The starting design is a nanobody modelled against bacteriophage lambda head decoration protein D.

Target: MDLTLTKESYGGSKLSWLGSRHGVDNARTVTIDRSKLATATVTAGIIPAGTPLAKAGTKVAPYTAAEGEVFVGFLLTDQAVKGGGGDIVAPLIDHGRVIVAKLPVAFTAPTNATSFVFV

Starting nanobody: EVQLVESGGGVVQPGGSLRLSCAASGFTISGKSLYWYRQAAGIERELIASIDKDLNAVYVDSVKGRFTISRDNSENTMYLQMNSLRAEDTGLYYCATFYSTEEEITVVWGQGTLVTVSS

Predicted starting complex, target first:
Amino acid sequence: MDLTLTKESYGGSKLSWLGSRHGVDNARTVTIDRSKLATATVTAGIIPAGTPLAKAGTKVAPYTAAEGEVFVGFLLTDQAVKGGGGDIVAPLIDHGRVIVAKLPVAFTAPTNATSFVFV
Amino acid sequence: EVQLVESGGGVVQPGGSLRLSCAASGFTISGKSLYWYRQAAGIERELIASIDKDLNAVYVDSVKGRFTISRDNSENTMYLQMNSLRAEDTGLYYCATFYSTEEEITVVWGQGTLVTVSS
Repeated sequence: MDLTLTKESYGGSKLSWLGSRHGVDNARTVTIDRSKLATATVTAGIIPAGTPLAKAGTKVAPYTAAEGEVFVGFLLTDQAVKGGGGDIVAPLIDHGRVIVAKLPVAFTAPTNATSFVFV
Repeated sequence: EVQLVESGGGVVQPGGSLRLSCAASGFTISGKSLYWYRQAAGIERELIASIDKDLNAVYVDSVKGRFTISRDNSENTMYLQMNSLRAEDTGLYYCATFYSTEEEITVVWGQGTLVTVSS
């Protein structure tokens, strides 16, 4: 009888937006600038996997398609947002196929060059 | 069978040191990003350190300068050297990596190793 799980499926429904599996093993690790999170995100206490991310100096912040934002990729894991907490370290996917309709937020394709195919 | 096993946890006084190990079996860690997570009581797991295939490491601010992540691909093992330990470092420490099949993306977790920092 197997009483202990040493592996769990993390990317099932939460990664439904990801249309390709390549590159996940070598995902980049980025630092999310806590000060750039919208009040609604802080109140919700979570940044969901699939959140698009933009460059914020040496860190990243949620991408909103505002003028001048540089899209860099998508968050690969849900990230808790602690009250009074600091910046958040998280894995980011920076290439692949993305099913836009399944993203957790509305997404406007960026104007900068990317290594994604948006379907 | 794909597995990660943590070891090296224990009870230490503030200011002390511990070295955690994460041994992988059923797959090779070469080419993969590897992660250490920490879970304190009543809090969701937090990514605290990562190391990529090129040995670039990223840390949350609360552990920078005190913790060092490393890997030994020939031993199929990752390490976390924890120095200058504080009471707030108490928690379960998990190693993790993404594991992708044609069917799904999963996170492989170890069982966790307990670190208790108390006087």

Residues are numbered sequentially along each chain, not by an antibody scheme. All structures, and the effect of every edit, are computed rather than measured.

The nanobody's CDR3 runs along the target's N-terminal stretch, and its Phe98 rests against target Val24, Leu76, Thr77 and Pro91. CDR1 meets target Asp25, while CDR2 and nearby framework residues cover target Thr29 and Val89. Each step edits the template, meaning the best design so far.

## Step 1: Glu103Asp

The Glu103Asp form is predicted to perform on a par with the template, which is kept. This CDR3 residue only grazes target Arg21 in either form, so shortening it while keeping its charge probably changes little.

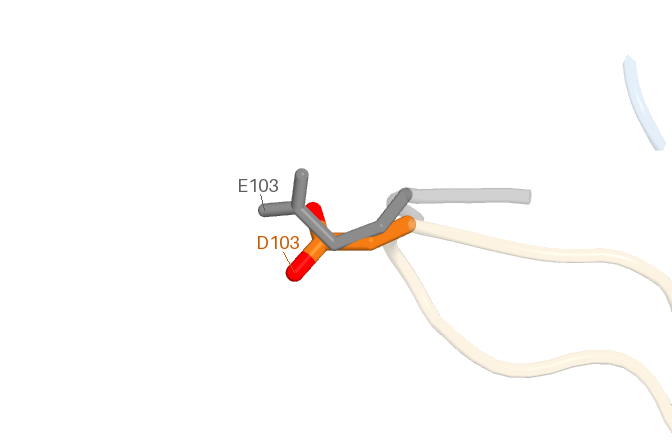
Glu103Asp, with the old side chain gray and the new one orange; target residues, otherwise blue, are too distant to be drawn. Only one of the repeated predictions is pictured each time, with dashes for its possible hydrogen bonds; the discussion ignores those that don't recur across predictions.

## Step 2: Val58Trp

With Val58Trp, the binder is expected to bind far less avidly. Both side chains lie against target Thr29 and Val89, but with tryptophan the pose shifts and binder Ser50 stops packing against that threonine. The large ring seems to crowd this part of CDR2.

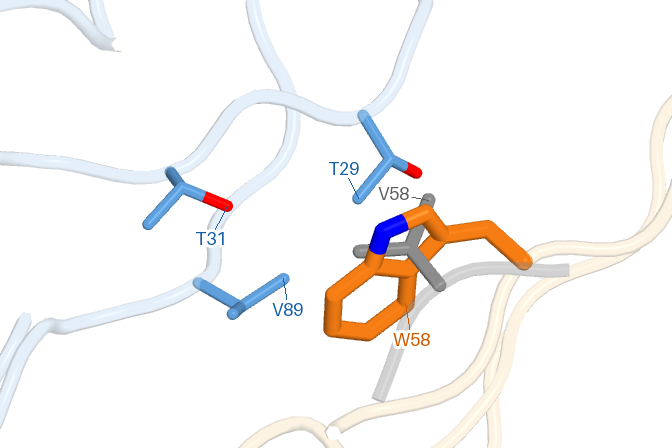
Val58Trp beside target Thr29, Thr31 and Val89.

## Step 3: Tyr35Gln/Ser50Tyr

The Tyr35Gln/Ser50Tyr variant is modelled to engage the target far less strongly than the template. Originally, binder Tyr35 rests on target Pro91 and binder Ser50 hydrogen-bonds to target Thr29. The variant cannot be placed reliably. Losing one ring or forcing in another could be responsible, and this step cannot separate the two.

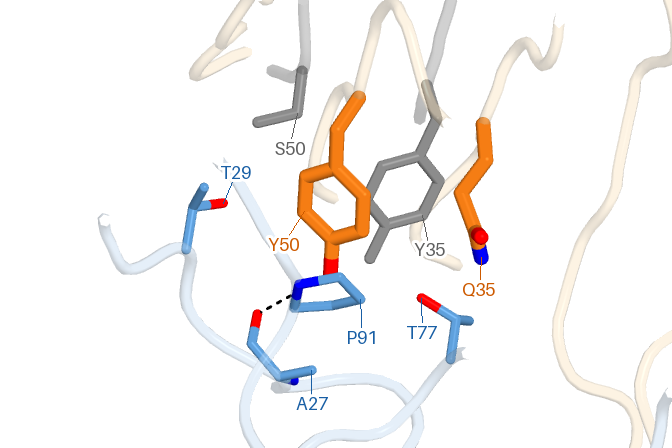
Tyr35Gln/Ser50Tyr with target Ala27, Thr29, Thr77 and Pro91.

## Step 4: Tyr99Ile

Carrying Tyr99Ile, the binder is predicted to attach less firmly. The CDR3 tyrosine only brushes target Asp25, and isoleucine finds no lasting partner. The pose shifts, and binder Trp109 loses hydrogen bonds to target Thr6 and Glu8, so the tyrosine may help indirectly by shaping the loop.

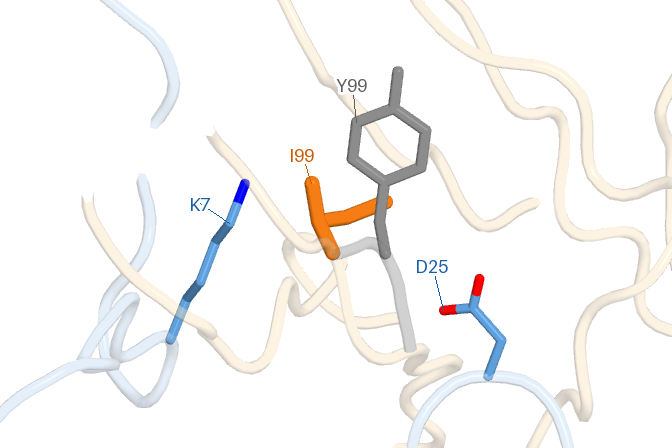
Tyr99Ile with target Lys7 and Asp25.

## Step 5: Lys32Leu

The computed outcome for Lys32Leu is a wash, and the template stands. In CDR1, a salt bridge to target Asp25 gives way to simple packing. The binder resettles, and a new hydrogen bond from its Tyr37 to target Thr77 may offset the lost charge pair.

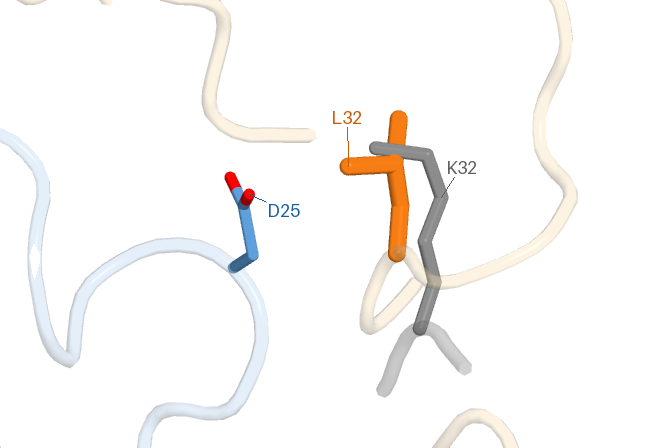
Lys32Leu beside target Asp25.

## Step 6: Tyr35His/Thr106Val

The Tyr35His/Thr106Val variant's predicted affinity is far lower than the template's. Histidine puts a smaller, more polar ring at the contact with target Pro91, while valine removes a hydroxyl beside target Glu8 and Ser9. No dependable pose emerges, so contacts cannot show which edit matters.

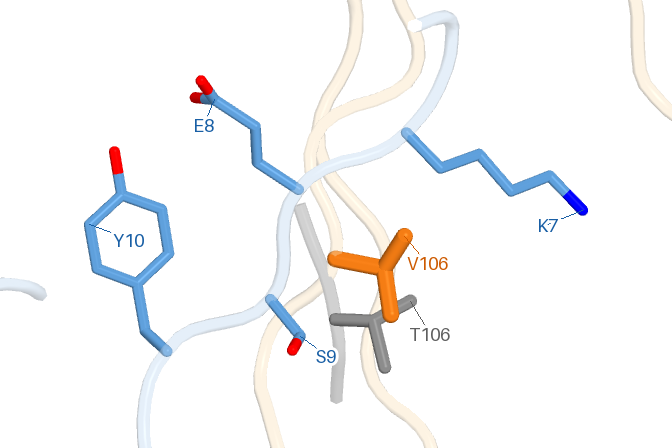
The Thr106Val edit with target Lys7, Glu8, Ser9 and Tyr10.

## Step 7: Phe98Tyr

The Phe98Tyr form performs far worse than the template in the prediction. Phenylalanine occupies the largely nonpolar patch of target Val24, Leu76, Thr77 and Pro91. With tyrosine the binder's placement becomes uncertain, plausibly because the added hydroxyl lacks room or a partner there.

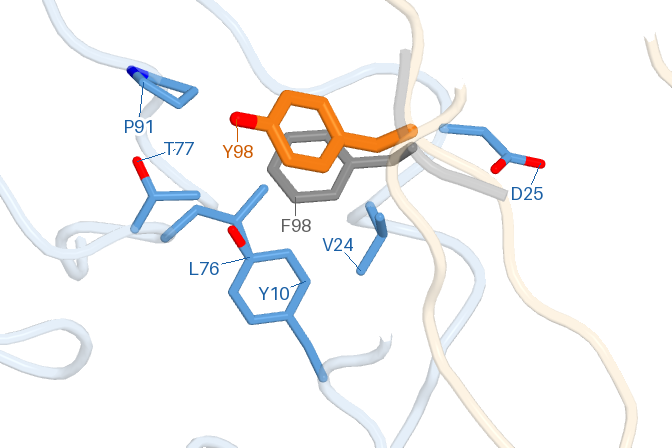
Phe98Tyr among target Val24, Leu76, Thr77 and Pro91.

## Step 8: Ser33Leu

With Ser33Leu, the binder is expected to bind less avidly. This CDR1 serine hydrogen-bonds backbone to backbone with target Asp25 and also bonds to the backbone of target Ala27. Leucine keeps neither bond and merely leans on the alanine, suggesting that its bulk holds the chains apart.

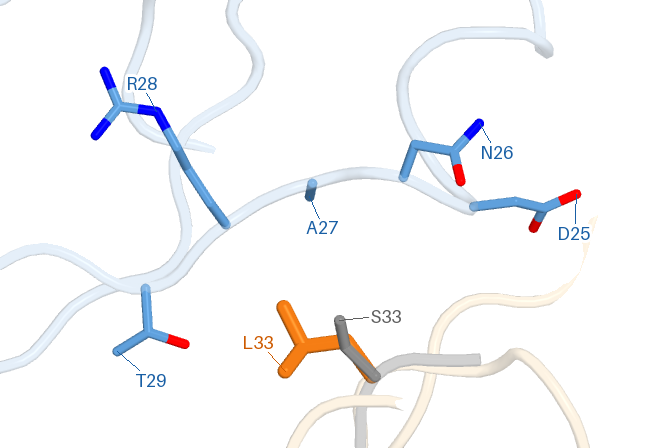
Ser33Leu alongside target Asp25 through Thr29.

## Step 9: Lys32Asn

The Lys32Asn variant is modelled to engage the target less strongly than the template. Asparagine hardly reaches target Asp25, the salt bridge disappears, and in the shifted pose binder Ser33 loses both hydrogen bonds. Since leucine is tolerated here, keeping contact may matter more than keeping charge.

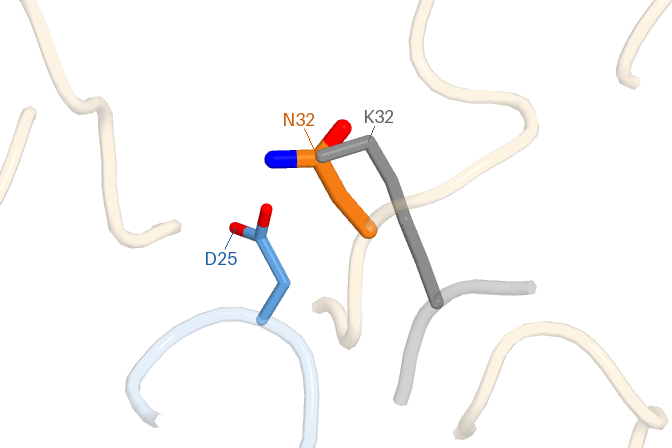
Lys32Asn beside target Asp25.

## Step 10: Thr106Pro

Carrying Thr106Pro, the binder is predicted to attach far less firmly. Threonine lies against target Glu8 and Ser9, whereas the proline variant has no trustworthy pose. Both flanking binder residues make backbone hydrogen bonds to the target, and proline's constrained ring probably distorts that pairing.

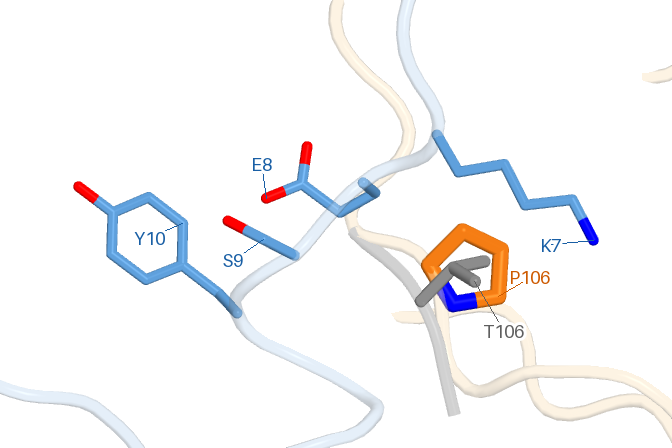
Thr106Pro alongside target Lys7 through Tyr10.

## Step 11: Ser33Tyr/Glu103Asp

The computed outcome for Ser33Tyr/Glu103Asp is a loss. Tyrosine trades serine's hydrogen bonds for packing against target Asn26, Ala27 and Arg28, the pose shifts, and aspartate makes no consistent contact. Because Glu103Asp alone is neutral, bulk at binder position 33 is the likelier cause.

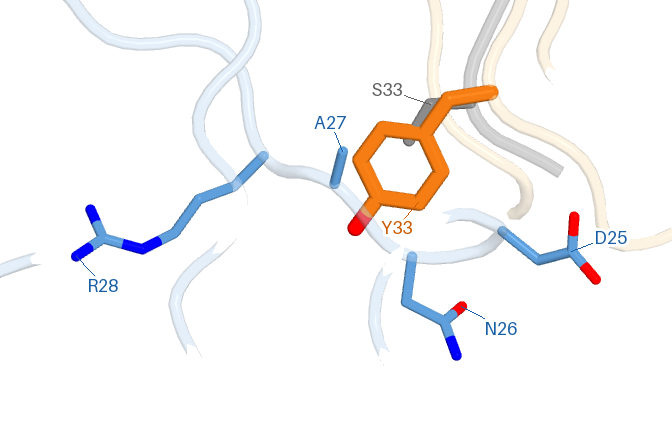
The Ser33Tyr edit with target Asp25, Asn26, Ala27 and Arg28.

## Step 12: Val58Asn/Phe98Ile

The Val58Asn/Phe98Ile variant's predicted affinity is about the same as the template's, so neither edit is kept. Of the former target partners, asparagine retains only Thr29 and isoleucine only Val24. The pose shifts, and new hydrogen bonds from binder Tyr37 to target Thr77 and Gln79 may compensate.

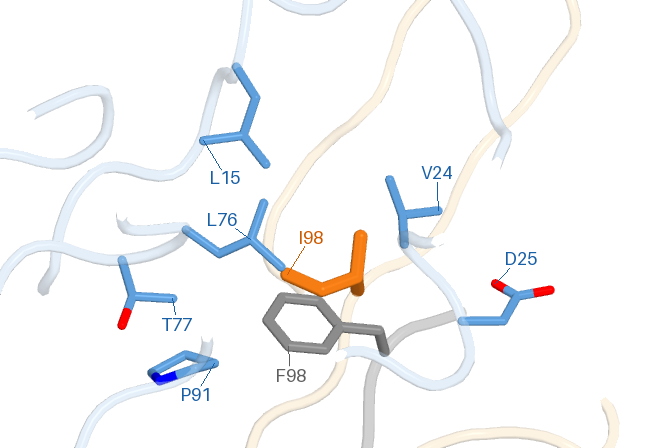
The Phe98Ile edit among target Leu15, Val24, Leu76, Thr77 and Pro91.

## Step 13: Ser100Asn/Ile105Val

The Ser100Asn/Ile105Val form is predicted to perform better and becomes the template. Where serine only skims the target, asparagine packs against target Arg21 and hydrogen-bonds to its backbone. Valine keeps isoleucine's contacts with target Leu15, Arg21 and Val24 and adds Leu18, while its backbone hydrogen bond moves from target Gly11 to Leu15.

The smaller side chain may let CDR3 seat differently, though this step cannot credit either edit alone. In the new pose, binder Tyr37 bonds to target Thr77 and binder Ser33 loses its hydrogen bonds.

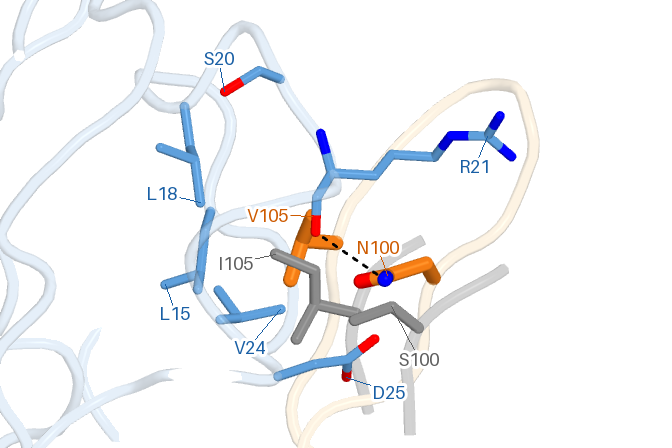
Ser100Asn/Ile105Val with target Leu15, Leu18, Arg21 and Val24.

## Step 14: Tyr35His

With Tyr35His, the binder is expected to bind far less avidly than the new template, and no convincing pose remains. Aromatic rings stack well on proline, and histidine apparently cannot stand in for tyrosine against target Pro91. Losing this tyrosine could also account for steps 3 and 6.

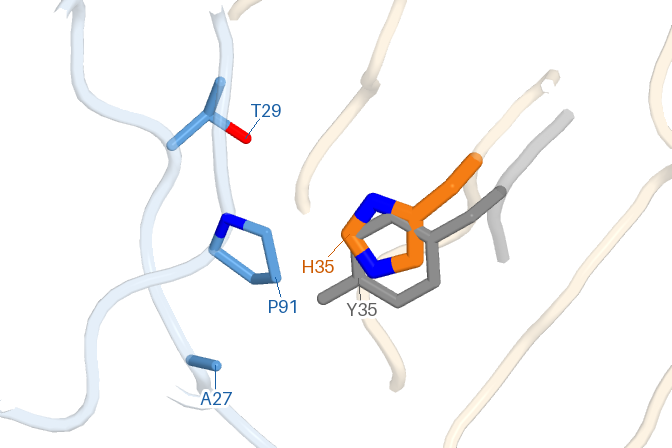
Tyr35His with target Ala27, Thr29 and Pro91.

## Step 15: Thr106Trp

The Thr106Trp variant is modelled to engage the target more strongly, and the edit is carried forward. In the current pose, threonine touches only target Lys14. Tryptophan spreads over target Tyr10, Gly12, Ser13 and Lys14, and binder Val107 gains contacts with target Leu15 and Thr77. A broad ring probably suits this stretch because glycine and serine leave the backbone accessible.

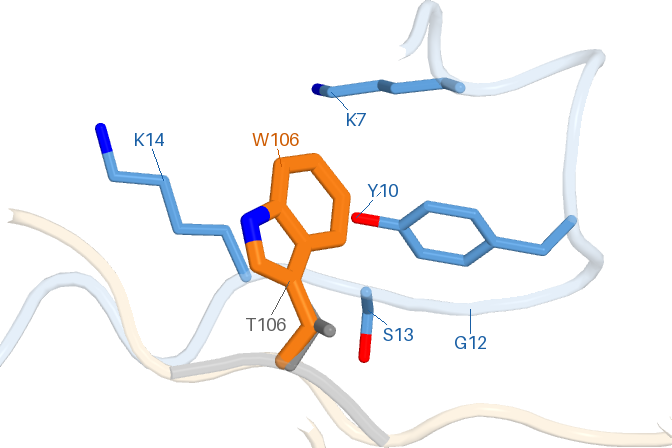
Thr106Trp with target Lys7, Tyr10, Gly12, Ser13 and Lys14.

## Step 16: Asn100Ser

Carrying Asn100Ser, which restores the starting residue, the binder is predicted to attach more firmly, and the edit is kept. In this template asparagine simply packs against target Arg21, as does serine, so local contacts do not explain the gain. It may come from binder Ser33, which now makes two hydrogen bonds to the backbone of target Asp25. The result also suggests that Ile105Val is the useful half of step 13.

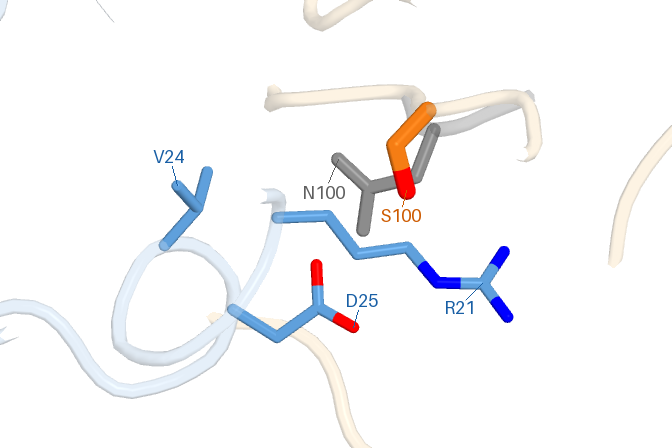
Asn100Ser with target Arg21, Val24 and Asp25.

The best design overall carries Ile105Val/Thr106Trp and is predicted to bind far better than the start.

Final nanobody: EVQLVESGGGVVQPGGSLRLSCAASGFTISGKSLYWYRQAAGIERELIASIDKDLNAVYVDSVKGRFTISRDNSENTMYLQMNSLRAEDTGLYYCATFYSTEEEVWVVWGQGTLVTVSS

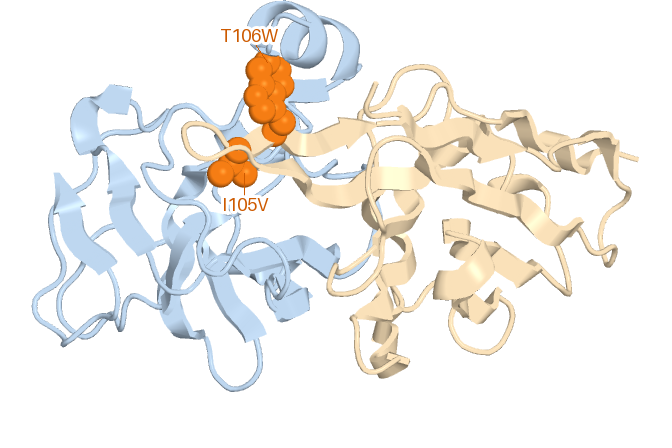
The final complex, with the target pale blue, the binder pale orange and the Ile105Val/Thr106Trp side chains as orange spheres.

Against this target, the predictions favor a CDR3 that pairs its backbone with target Ser13 and Leu15. Within it, they favor a compact valine at 105 against target Leu15, Leu18 and Val24, a broad tryptophan at 106, and serine over asparagine at 100. Elsewhere they favor binder Tyr35 on target Pro91, a small serine at binder position 33, and a side chain at binder position 32 that stays in contact with target Asp25.

Binder position 98 appears to need a nonpolar side chain, with isoleucine tolerated at least alongside Val58Asn, while 103 accepts either acidic residue. The predictions argue against bulk at binder positions 33 and 58, a hydroxyl on the ring at 98, asparagine at 32, isoleucine at 99, proline at 106, and giving up Tyr35.